# Supplementary Note: Residue Swaps in a Nanobody Against Anthranilate O-Methyltransferase 1-like

## Target and starting design

The target is anthranilate O-methyltransferase 1-like from the millet *Panicum miliaceum*; the sequence used may be a single domain of it.

Target sequence: MTVKIVDVAIQFPDVLDGNEGNIYIAKTTPPSVVKLYQEQFQKDLILFLELRYEELAFDGQMVLTFLGRKEDDVYSGSMNYLYELLAQSLQSLVEKDLVNQKKLNSFNLPIYGASVAEVKEVVNQSGRFDINHINLFESNWDP

The binder is a nanobody, a single antibody domain that contacts its target mainly through three loops, CDR1 to CDR3. Numbering is sequential along each chain, not an antibody scheme.

Starting nanobody: DVQLQASGGGSVQAGGSLRLSCVASQNIANFLLMGWYRQVPGSQRERVALIVRDDLHYAGSVEGRFTISRDNAKNSIYLQMNNLKPEDSAVYYCRAIPNSQYWGQGTQVTVSS

All structures and outcomes below are computed; none has been measured.

## The site and the starting interface

The site is mostly helical. One stretch carries Gln42, Lys43, Ile46, Leu47, Glu50, Leu51 and Glu54 of the target; a second brings Gln125 and Ser126, followed by Gly127 and Arg128 in a loop. It therefore offers a small greasy patch (Ile46, Leu47, Leu51) amid charged and polar groups.

In the starting model, binder Leu32 and Leu33 (CDR1) cover target Ile46, with Leu32 also on Gln42 and Leu33 on Glu50. In CDR2, Val52 and Arg53 lie against Lys43, Asp55 forms a salt bridge with Lys43, and His57 rests on Leu47. In CDR3, Arg95 pairs with Glu50, Ile97 sits on Ile46, Gln125 and Ser126, and Asn99 bonds to Gln125 backbone to backbone. Framework residues Tyr37 and Arg47 add polar contacts, including an Arg47 salt bridge with target Glu54. This design is the first baseline.

## Phenylalanine at 52, lysine at 53

The first candidate puts phenylalanine in place of Val52 and lysine in place of Arg53. Val52 touches target Lys43; Arg53 touches Glu39 and Lys43. The pair is predicted to bind far worse, and the baseline stays. The model no longer places either new residue with confidence, so no contacts can be read. Phenylalanine's much greater bulk is a possible cause.

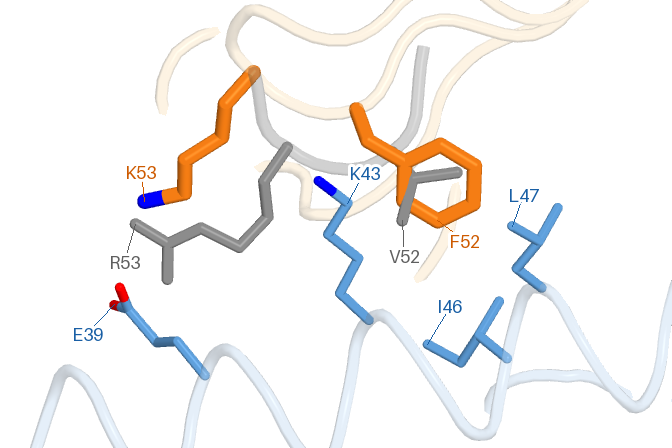
Close-up of phenylalanine for Val52 and lysine for Arg53, near target Glu39, Lys43, Ile46 and Leu47 (old side chains gray, new ones orange, target blue). Only one of the repeated predictions is pictured each time, with dashes for its possible hydrogen bonds; the discussion ignores those that don't recur across predictions.

## Methionine at 32, leucine at 95

Here methionine replaces Leu32, which covers target Gln42 and Ile46, and leucine replaces Arg95, which pairs with Glu50, bonds to the backbone of Ser126 and lies close to the like-charged Arg128. The result is a predicted loss, and the baseline is kept. Met32 holds the same two contacts, but Leu95 only grazes Arg128, and the Asn99 bond to Gln125 disappears. Uncharged leucine cannot replace the salt bridge, which probably contributes.

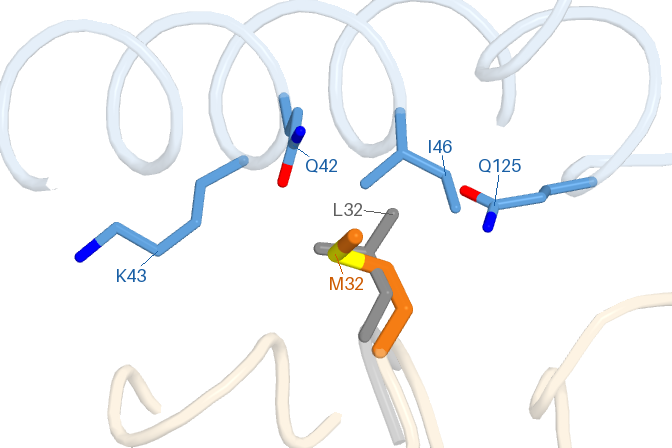
Close-up of methionine for Leu32, near target Gln42, Lys43, Ile46 and Gln125.

## Alanine at 32, histidine at 50

Alanine takes the place of Leu32, on target Gln42 and Ile46, while histidine takes that of Leu50, a CDR2 residue just reaching Leu47. The candidate is computed to be strongly unfavorable and is dropped. Neither new residue has a reliable position. Alanine offers far less nonpolar surface to Ile46, a likely factor, though the histidine swap cannot be ruled out as the cause.

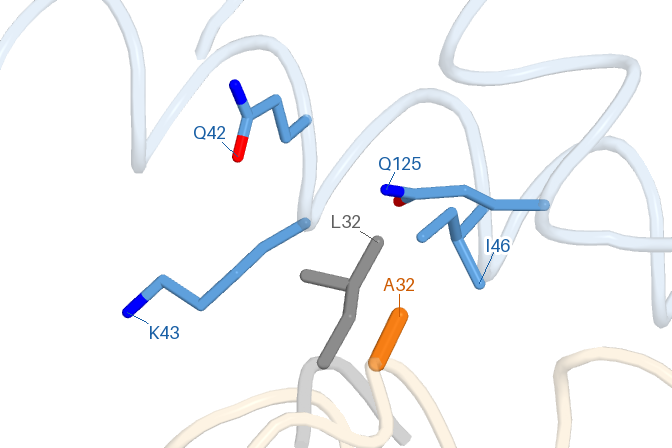
Close-up of alanine for Leu32, near target Gln42, Lys43, Ile46 and Gln125.

## Isoleucine at 33, serine at 55

This candidate carries isoleucine in place of Leu33, which lies on target Ile46 and Glu50, and serine in place of Asp55, the salt-bridge partner of Lys43. It is predicted to bind far worse, so the baseline is unchanged. The model gives no dependable placement for either residue. Serine has no charge to offer Lys43, which may explain part of the loss.

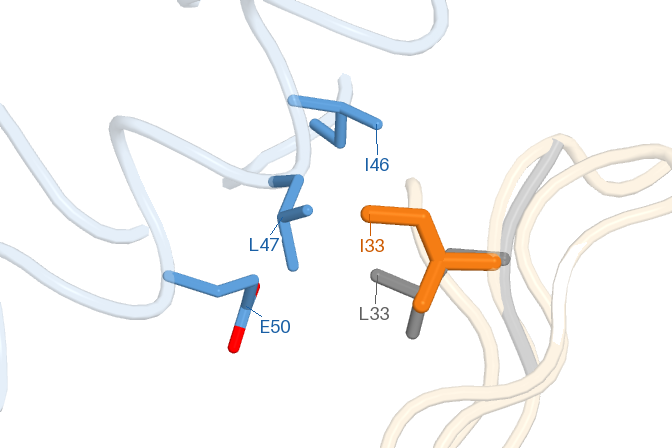
Close-up of isoleucine for Leu33, laid onto the earlier design's pose, near target Ile46, Leu47 and Glu50.

## Glycine at 33, threonine at 97

Glycine stands in for Leu33, on target Ile46 and Glu50, and threonine for Ile97, on Ile46, Gln125 and Ser126. A large predicted loss follows, and the baseline remains. Both new residues lack a trustworthy placement. The two swaps together remove nonpolar surface facing Ile46, plausibly the main problem.

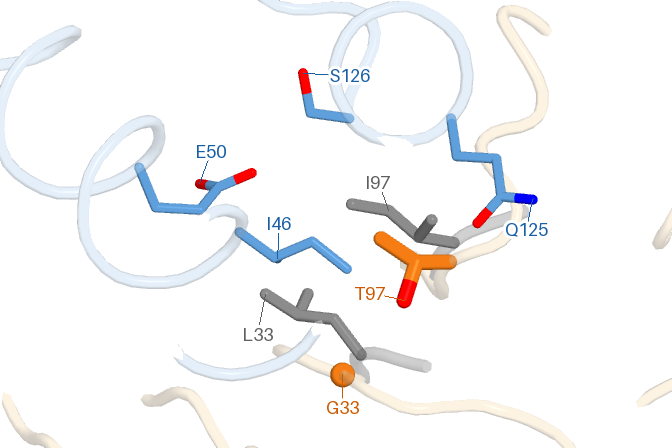
Close-up of threonine for Ile97 and glycine for Leu33, near target Ile46, Glu50, Gln125 and Ser126.

## Tyrosine at 52, lysine at 53

Tyrosine replaces Val52, and lysine again replaces Arg53; the old residues touch target Lys43, with Arg53 also on Glu39. The computed outcome is far worse, and the baseline holds. Once more the new residues cannot be placed confidently. Tyrosine, like phenylalanine, is much larger than valine, so crowding is a reasonable suspicion, but lysine is present in both candidates.

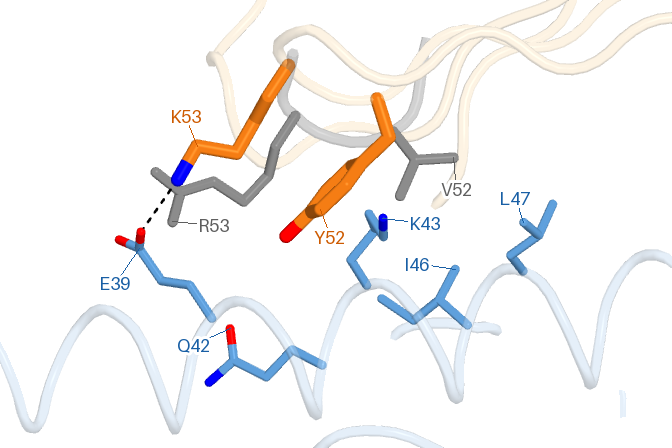
Close-up of tyrosine for Val52 and lysine for Arg53, near target Glu39, Gln42, Lys43, Ile46 and Leu47.

## Glutamine at 53, histidine at 95

Glutamine is placed at Arg53, which contacts target Glu39 and Lys43, and histidine at Arg95, with its salt bridge to Glu50 and bond to the Ser126 backbone. This is computed to be highly unfavorable; the baseline stands. No confident arrangement emerges for either residue. Histidine is shorter than arginine and usually uncharged at neutral pH, so a weakened pairing with Glu50 is a likely contributor.

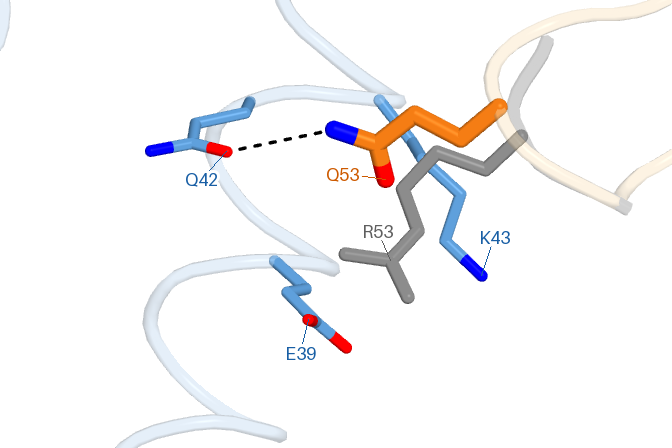
Close-up of glutamine for Arg53, near target Glu39, Gln42 and Lys43.

## Isoleucine at 52, glycine at 99

Isoleucine goes in for Val52, which touches target Lys43, and glycine for Asn99, whose backbone bonds to that of Gln125. The candidate is predicted to bind better and becomes the new baseline. Ile52 now reaches Ile46 and Leu47 as well as Lys43, while Gly99 only skims Gln125. Some contacts thin out: Leu33 with Glu50, Arg47 with Leu51, Arg95 with Arg128. The extra nonpolar contact from isoleucine is the likeliest source of the gain, though the glycine's share is unknown.

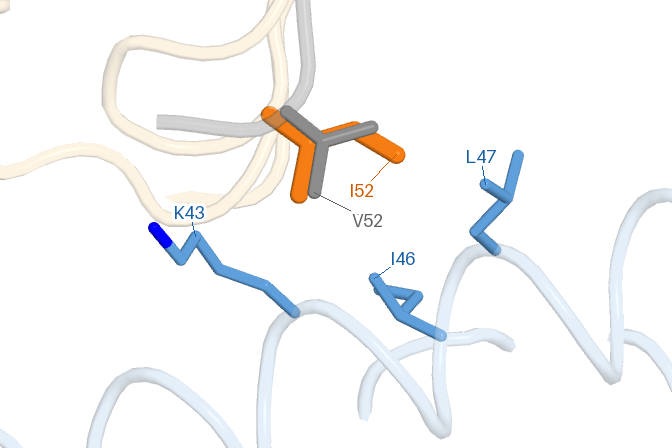
Close-up of isoleucine for Val52, near target Lys43, Ile46 and Leu47.

## Phenylalanine at 32, glycine at 95

Against the new baseline, phenylalanine replaces Leu32, now on target Gln42, Ile46 and Gln125, and glycine replaces Arg95, still paired with Glu50 and bonded to the Ser126 backbone. A large predicted loss results, leaving the baseline as it is. The new residues have no settled position in the model. Glycine has no side chain with which to answer Glu50's charge, a probable reason.

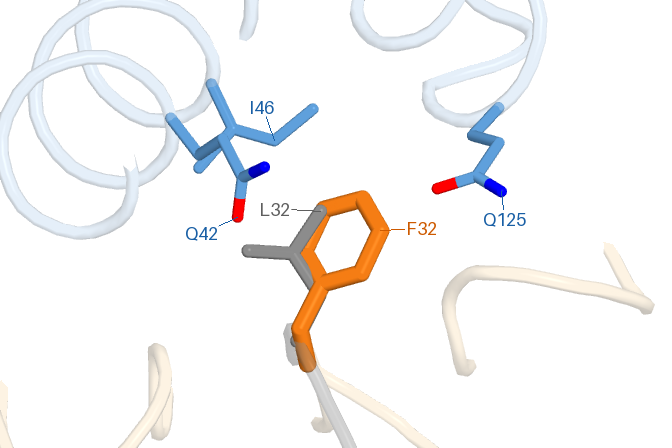
Close-up of phenylalanine for Leu32, near target Gln42, Ile46 and Gln125.

## Valine at 50, arginine at 99

Valine is set in place of Leu50, which now grazes target Glu50, and arginine in place of Gly99, which skims Gln125. The pair is predicted to bind far worse and is not carried forward. Neither residue is confidently placed. Arginine brings bulk and charge to a spot that had neither, which may be disruptive.

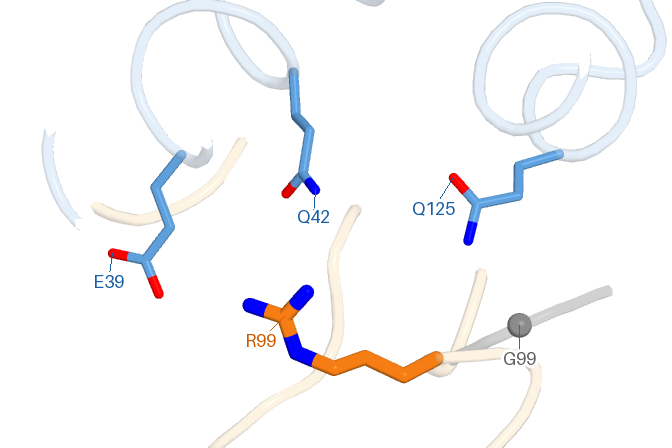
Close-up of arginine for Gly99, laid onto the earlier design's pose, near target Glu39, Gln42 and Gln125.

## Methionine at 53, leucine at 101

Methionine replaces Arg53, which hydrogen-bonds to target Gln42 and lies on Lys43; leucine replaces Gln101, which lightly meets Gln125, Ser126 and Gly127. This is computed to be strongly unfavorable, and the baseline stays. Yet contacts survive: Met53 lies on Glu39 and Lys43, Leu101 on Gly127, and Leu33, Tyr37 and Arg95 each gain one. The Gln42 bond is lost, as methionine's nonpolar side chain would suggest, but the contacts do not account for so large a drop.

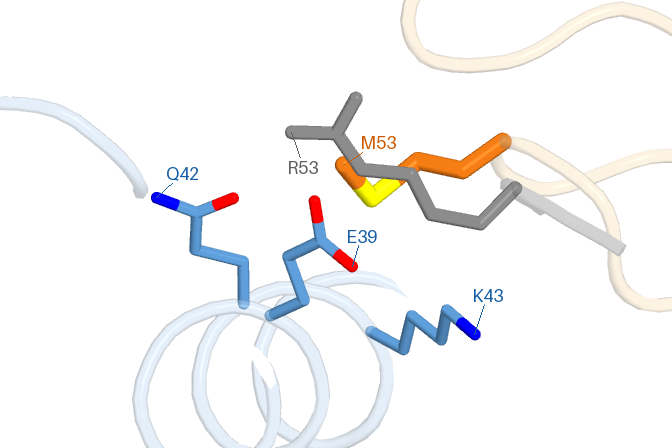
Close-up of methionine for Arg53, near target Glu39, Gln42 and Lys43.

## Phenylalanine at 52, alanine at 101

Phenylalanine takes over from Ile52, which covers target Lys43, Ile46 and Leu47, and alanine from Gln101, in light contact with Gln125, Ser126 and Gly127. The prediction is again far worse, with no change of baseline. Neither newcomer is placed reliably. Phenylalanine's size may again be the difficulty, though alanine also removes a polar side chain.

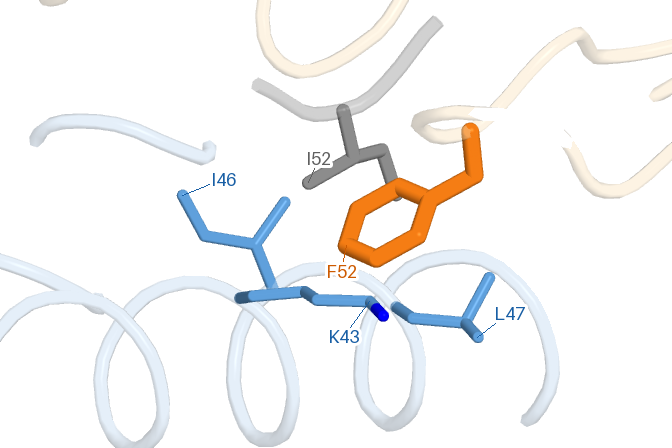
Close-up of phenylalanine for Ile52, near target Lys43, Ile46 and Leu47.

## Valine at 97, histidine at 98

Valine replaces Ile97, which in this baseline rests only on target Gln125, and histidine replaces Pro98, which has no steady contact. The candidate is computed to be favorable, a plain gain, and becomes the baseline. Val97 touches Ile46, Gln125 and Ser126; His98 just reaches Gln125. Leu33 regains Glu50, Arg95 regains Arg128, and the backbone of Gly99 hydrogen-bonds to Gln125. Valine stays nonpolar while being slightly smaller, which may help it settle, but the two swaps cannot be separated.

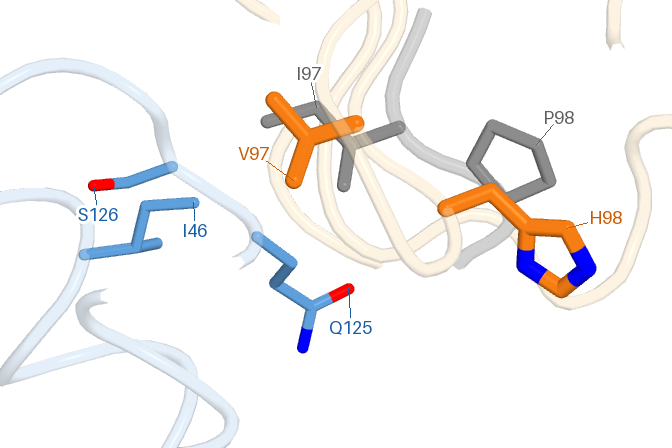
Close-up of valine for Ile97 and histidine for Pro98, near target Ile46, Gln125 and Ser126.

## Valine at 32, isoleucine at 100

Valine is exchanged for Leu32, on target Gln42 and Ile46, and isoleucine for Ser100, which brushes Gln125. A large predicted loss follows, and the baseline is retained. Val32 only skims Ile46 and Gln125, Ile100 gains nothing, and contacts by Leu33, Val97 and Gly99 fall away. Valine's shorter side chain probably covers Ile46 less well.

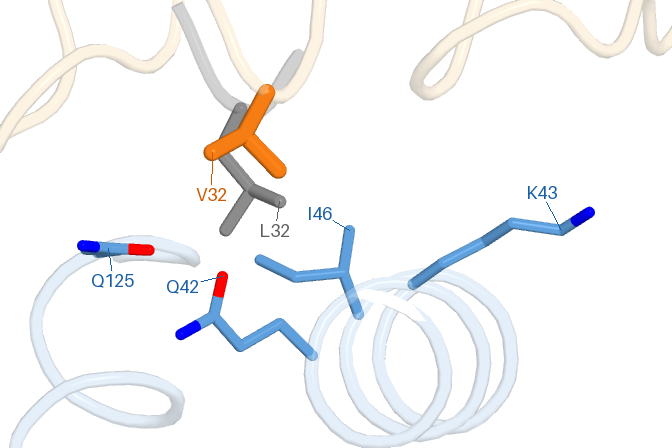
Close-up of valine for Leu32, near target Gln42, Lys43, Ile46 and Gln125.

## Tyrosine at 33, tyrosine at 101

Tyrosine replaces both Leu33, on target Ile46 and Glu50, and Gln101, which now bonds backbone to backbone with Gln125, lies on Ser126 and Gly127, and hydrogen-bonds to the Gly127 backbone through its side chain. The double swap is predicted to bind far worse; the baseline remains. Tyr33 keeps its contacts and adds a hydrogen bond to Glu50. Tyr101 still covers Gln125, Ser126 and Gly127, but both hydrogen bonds made by Gln101 are gone, a plausible part of the loss.

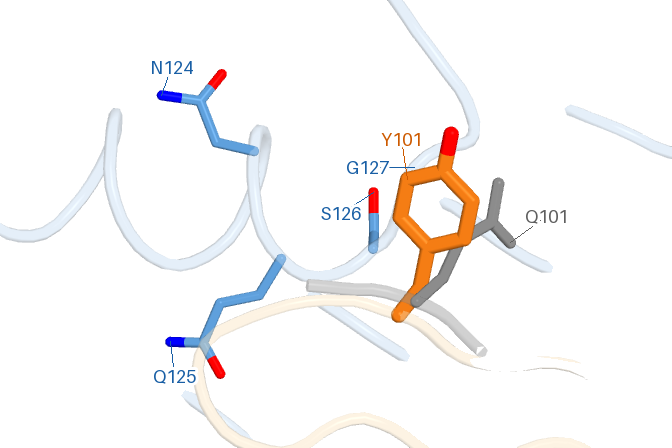
Close-up of tyrosine for Gln101, near target Asn124, Gln125, Ser126 and Gly127.

## Isoleucine at 32, tyrosine at 100

Isoleucine replaces Leu32, on target Gln42 and Ile46, and tyrosine replaces Ser100, at the edge of Gln125. The candidate is predicted to bind worse, and the baseline is not replaced. Ile32 keeps Ile46 but loses Gln42; Tyr100 still only brushes Gln125, and Arg53 picks up Glu39. The lost Gln42 contact may matter, since isoleucine is as nonpolar as leucine but differently shaped.

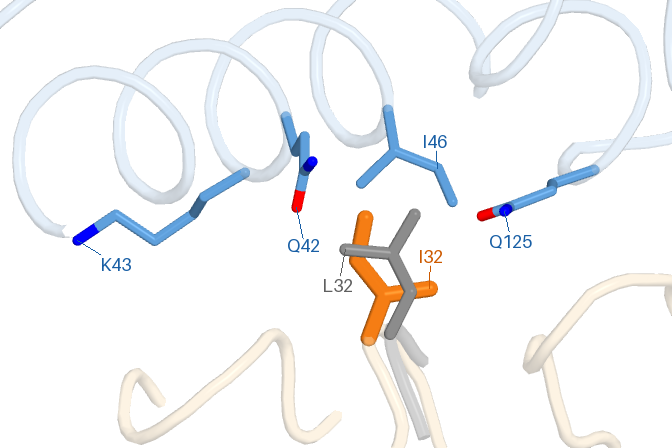
Close-up of isoleucine for Leu32, near target Gln42, Lys43, Ile46 and Gln125.

## Asparagine at 55, valine at 99

Asparagine replaces Asp55, which contacts and salt-bridges target Lys43, and valine replaces Gly99, whose backbone bonds to Gln125. The computed result is far worse, and the baseline stays. No confident placement is found for either residue. Asparagine is close to aspartate in size but uncharged, so the lost salt bridge is a likely factor.

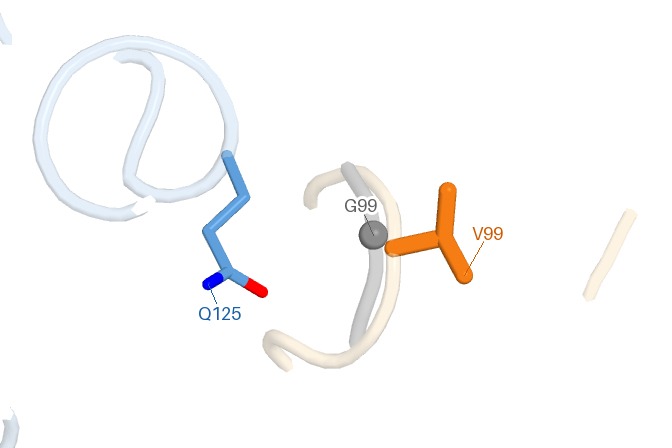
Close-up of valine for Gly99, laid onto the earlier design's pose, near target Gln125.

## The final design

The best design overall is the one that introduced Val97 and His98, which also carries Ile52 and Gly99. It is predicted to bind far better than the start, with moderate confidence in its interface.

Final nanobody: DVQLQASGGGSVQAGGSLRLSCVASQNIANFLLMGWYRQVPGSQRERVALIIRDDLHYAGSVEGRFTISRDNAKNSIYLQMNNLKPEDSAVYYCRAVHGSQYWGQGTQVTVSS

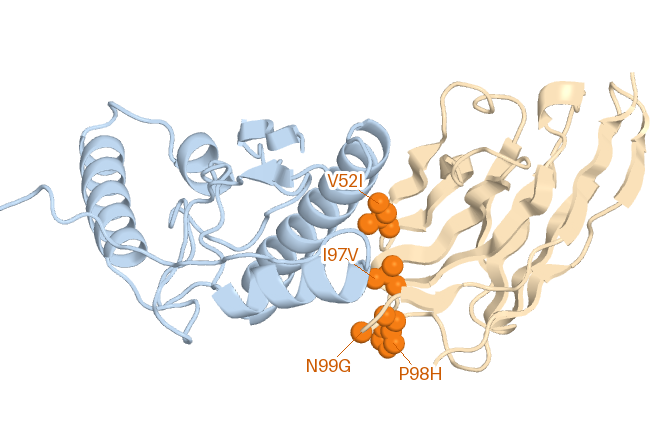
The whole final complex, target pale blue and binder pale orange, with the side chains that differ from the start shown as orange spheres.

## What this target wants from a binder

The predictions favor a nonpolar core over target Ile46, ringed by matched charges. At 32, leucine outlasts methionine, alanine, phenylalanine, valine and isoleucine, and at 33 it outlasts isoleucine, glycine and tyrosine. Each of those swaps had a partner, so the preference is consistent rather than proven. At 52, a mid-sized nonpolar side chain suits Lys43, Ile46 and Leu47: isoleucine appears in a gain, while phenylalanine and tyrosine appear only in losses. At 97, valine and isoleucine are both workable, whereas polar threonine appears only in a loss.

Charge matters around this core. Position 95 seems to need arginine opposite Glu50, despite nearby Arg128; leucine, histidine and glycine all accompany losses. Position 55 seems to need aspartate opposite Lys43, since neither serine nor asparagine holds up. Arginine is also the safest choice at 53, although lysine, glutamine and methionine were never tried alone.

Along Gln125 to Gly127, backbone bonding and compact residues look useful. Glycine at 99 belongs to the final design and asparagine to the start, while arginine and valine coincide with large losses. Glutamine at 101 is best left alone, as leucine, alanine and tyrosine all coincide with large losses. The value of His98 by itself remains open.

The main things to avoid are aromatic bulk at 52, loss of charge at 55 or 95, and trimming the leucines over Ile46. Contacts alone are an imperfect guide: some candidates keep most of theirs and are still predicted to bind far worse.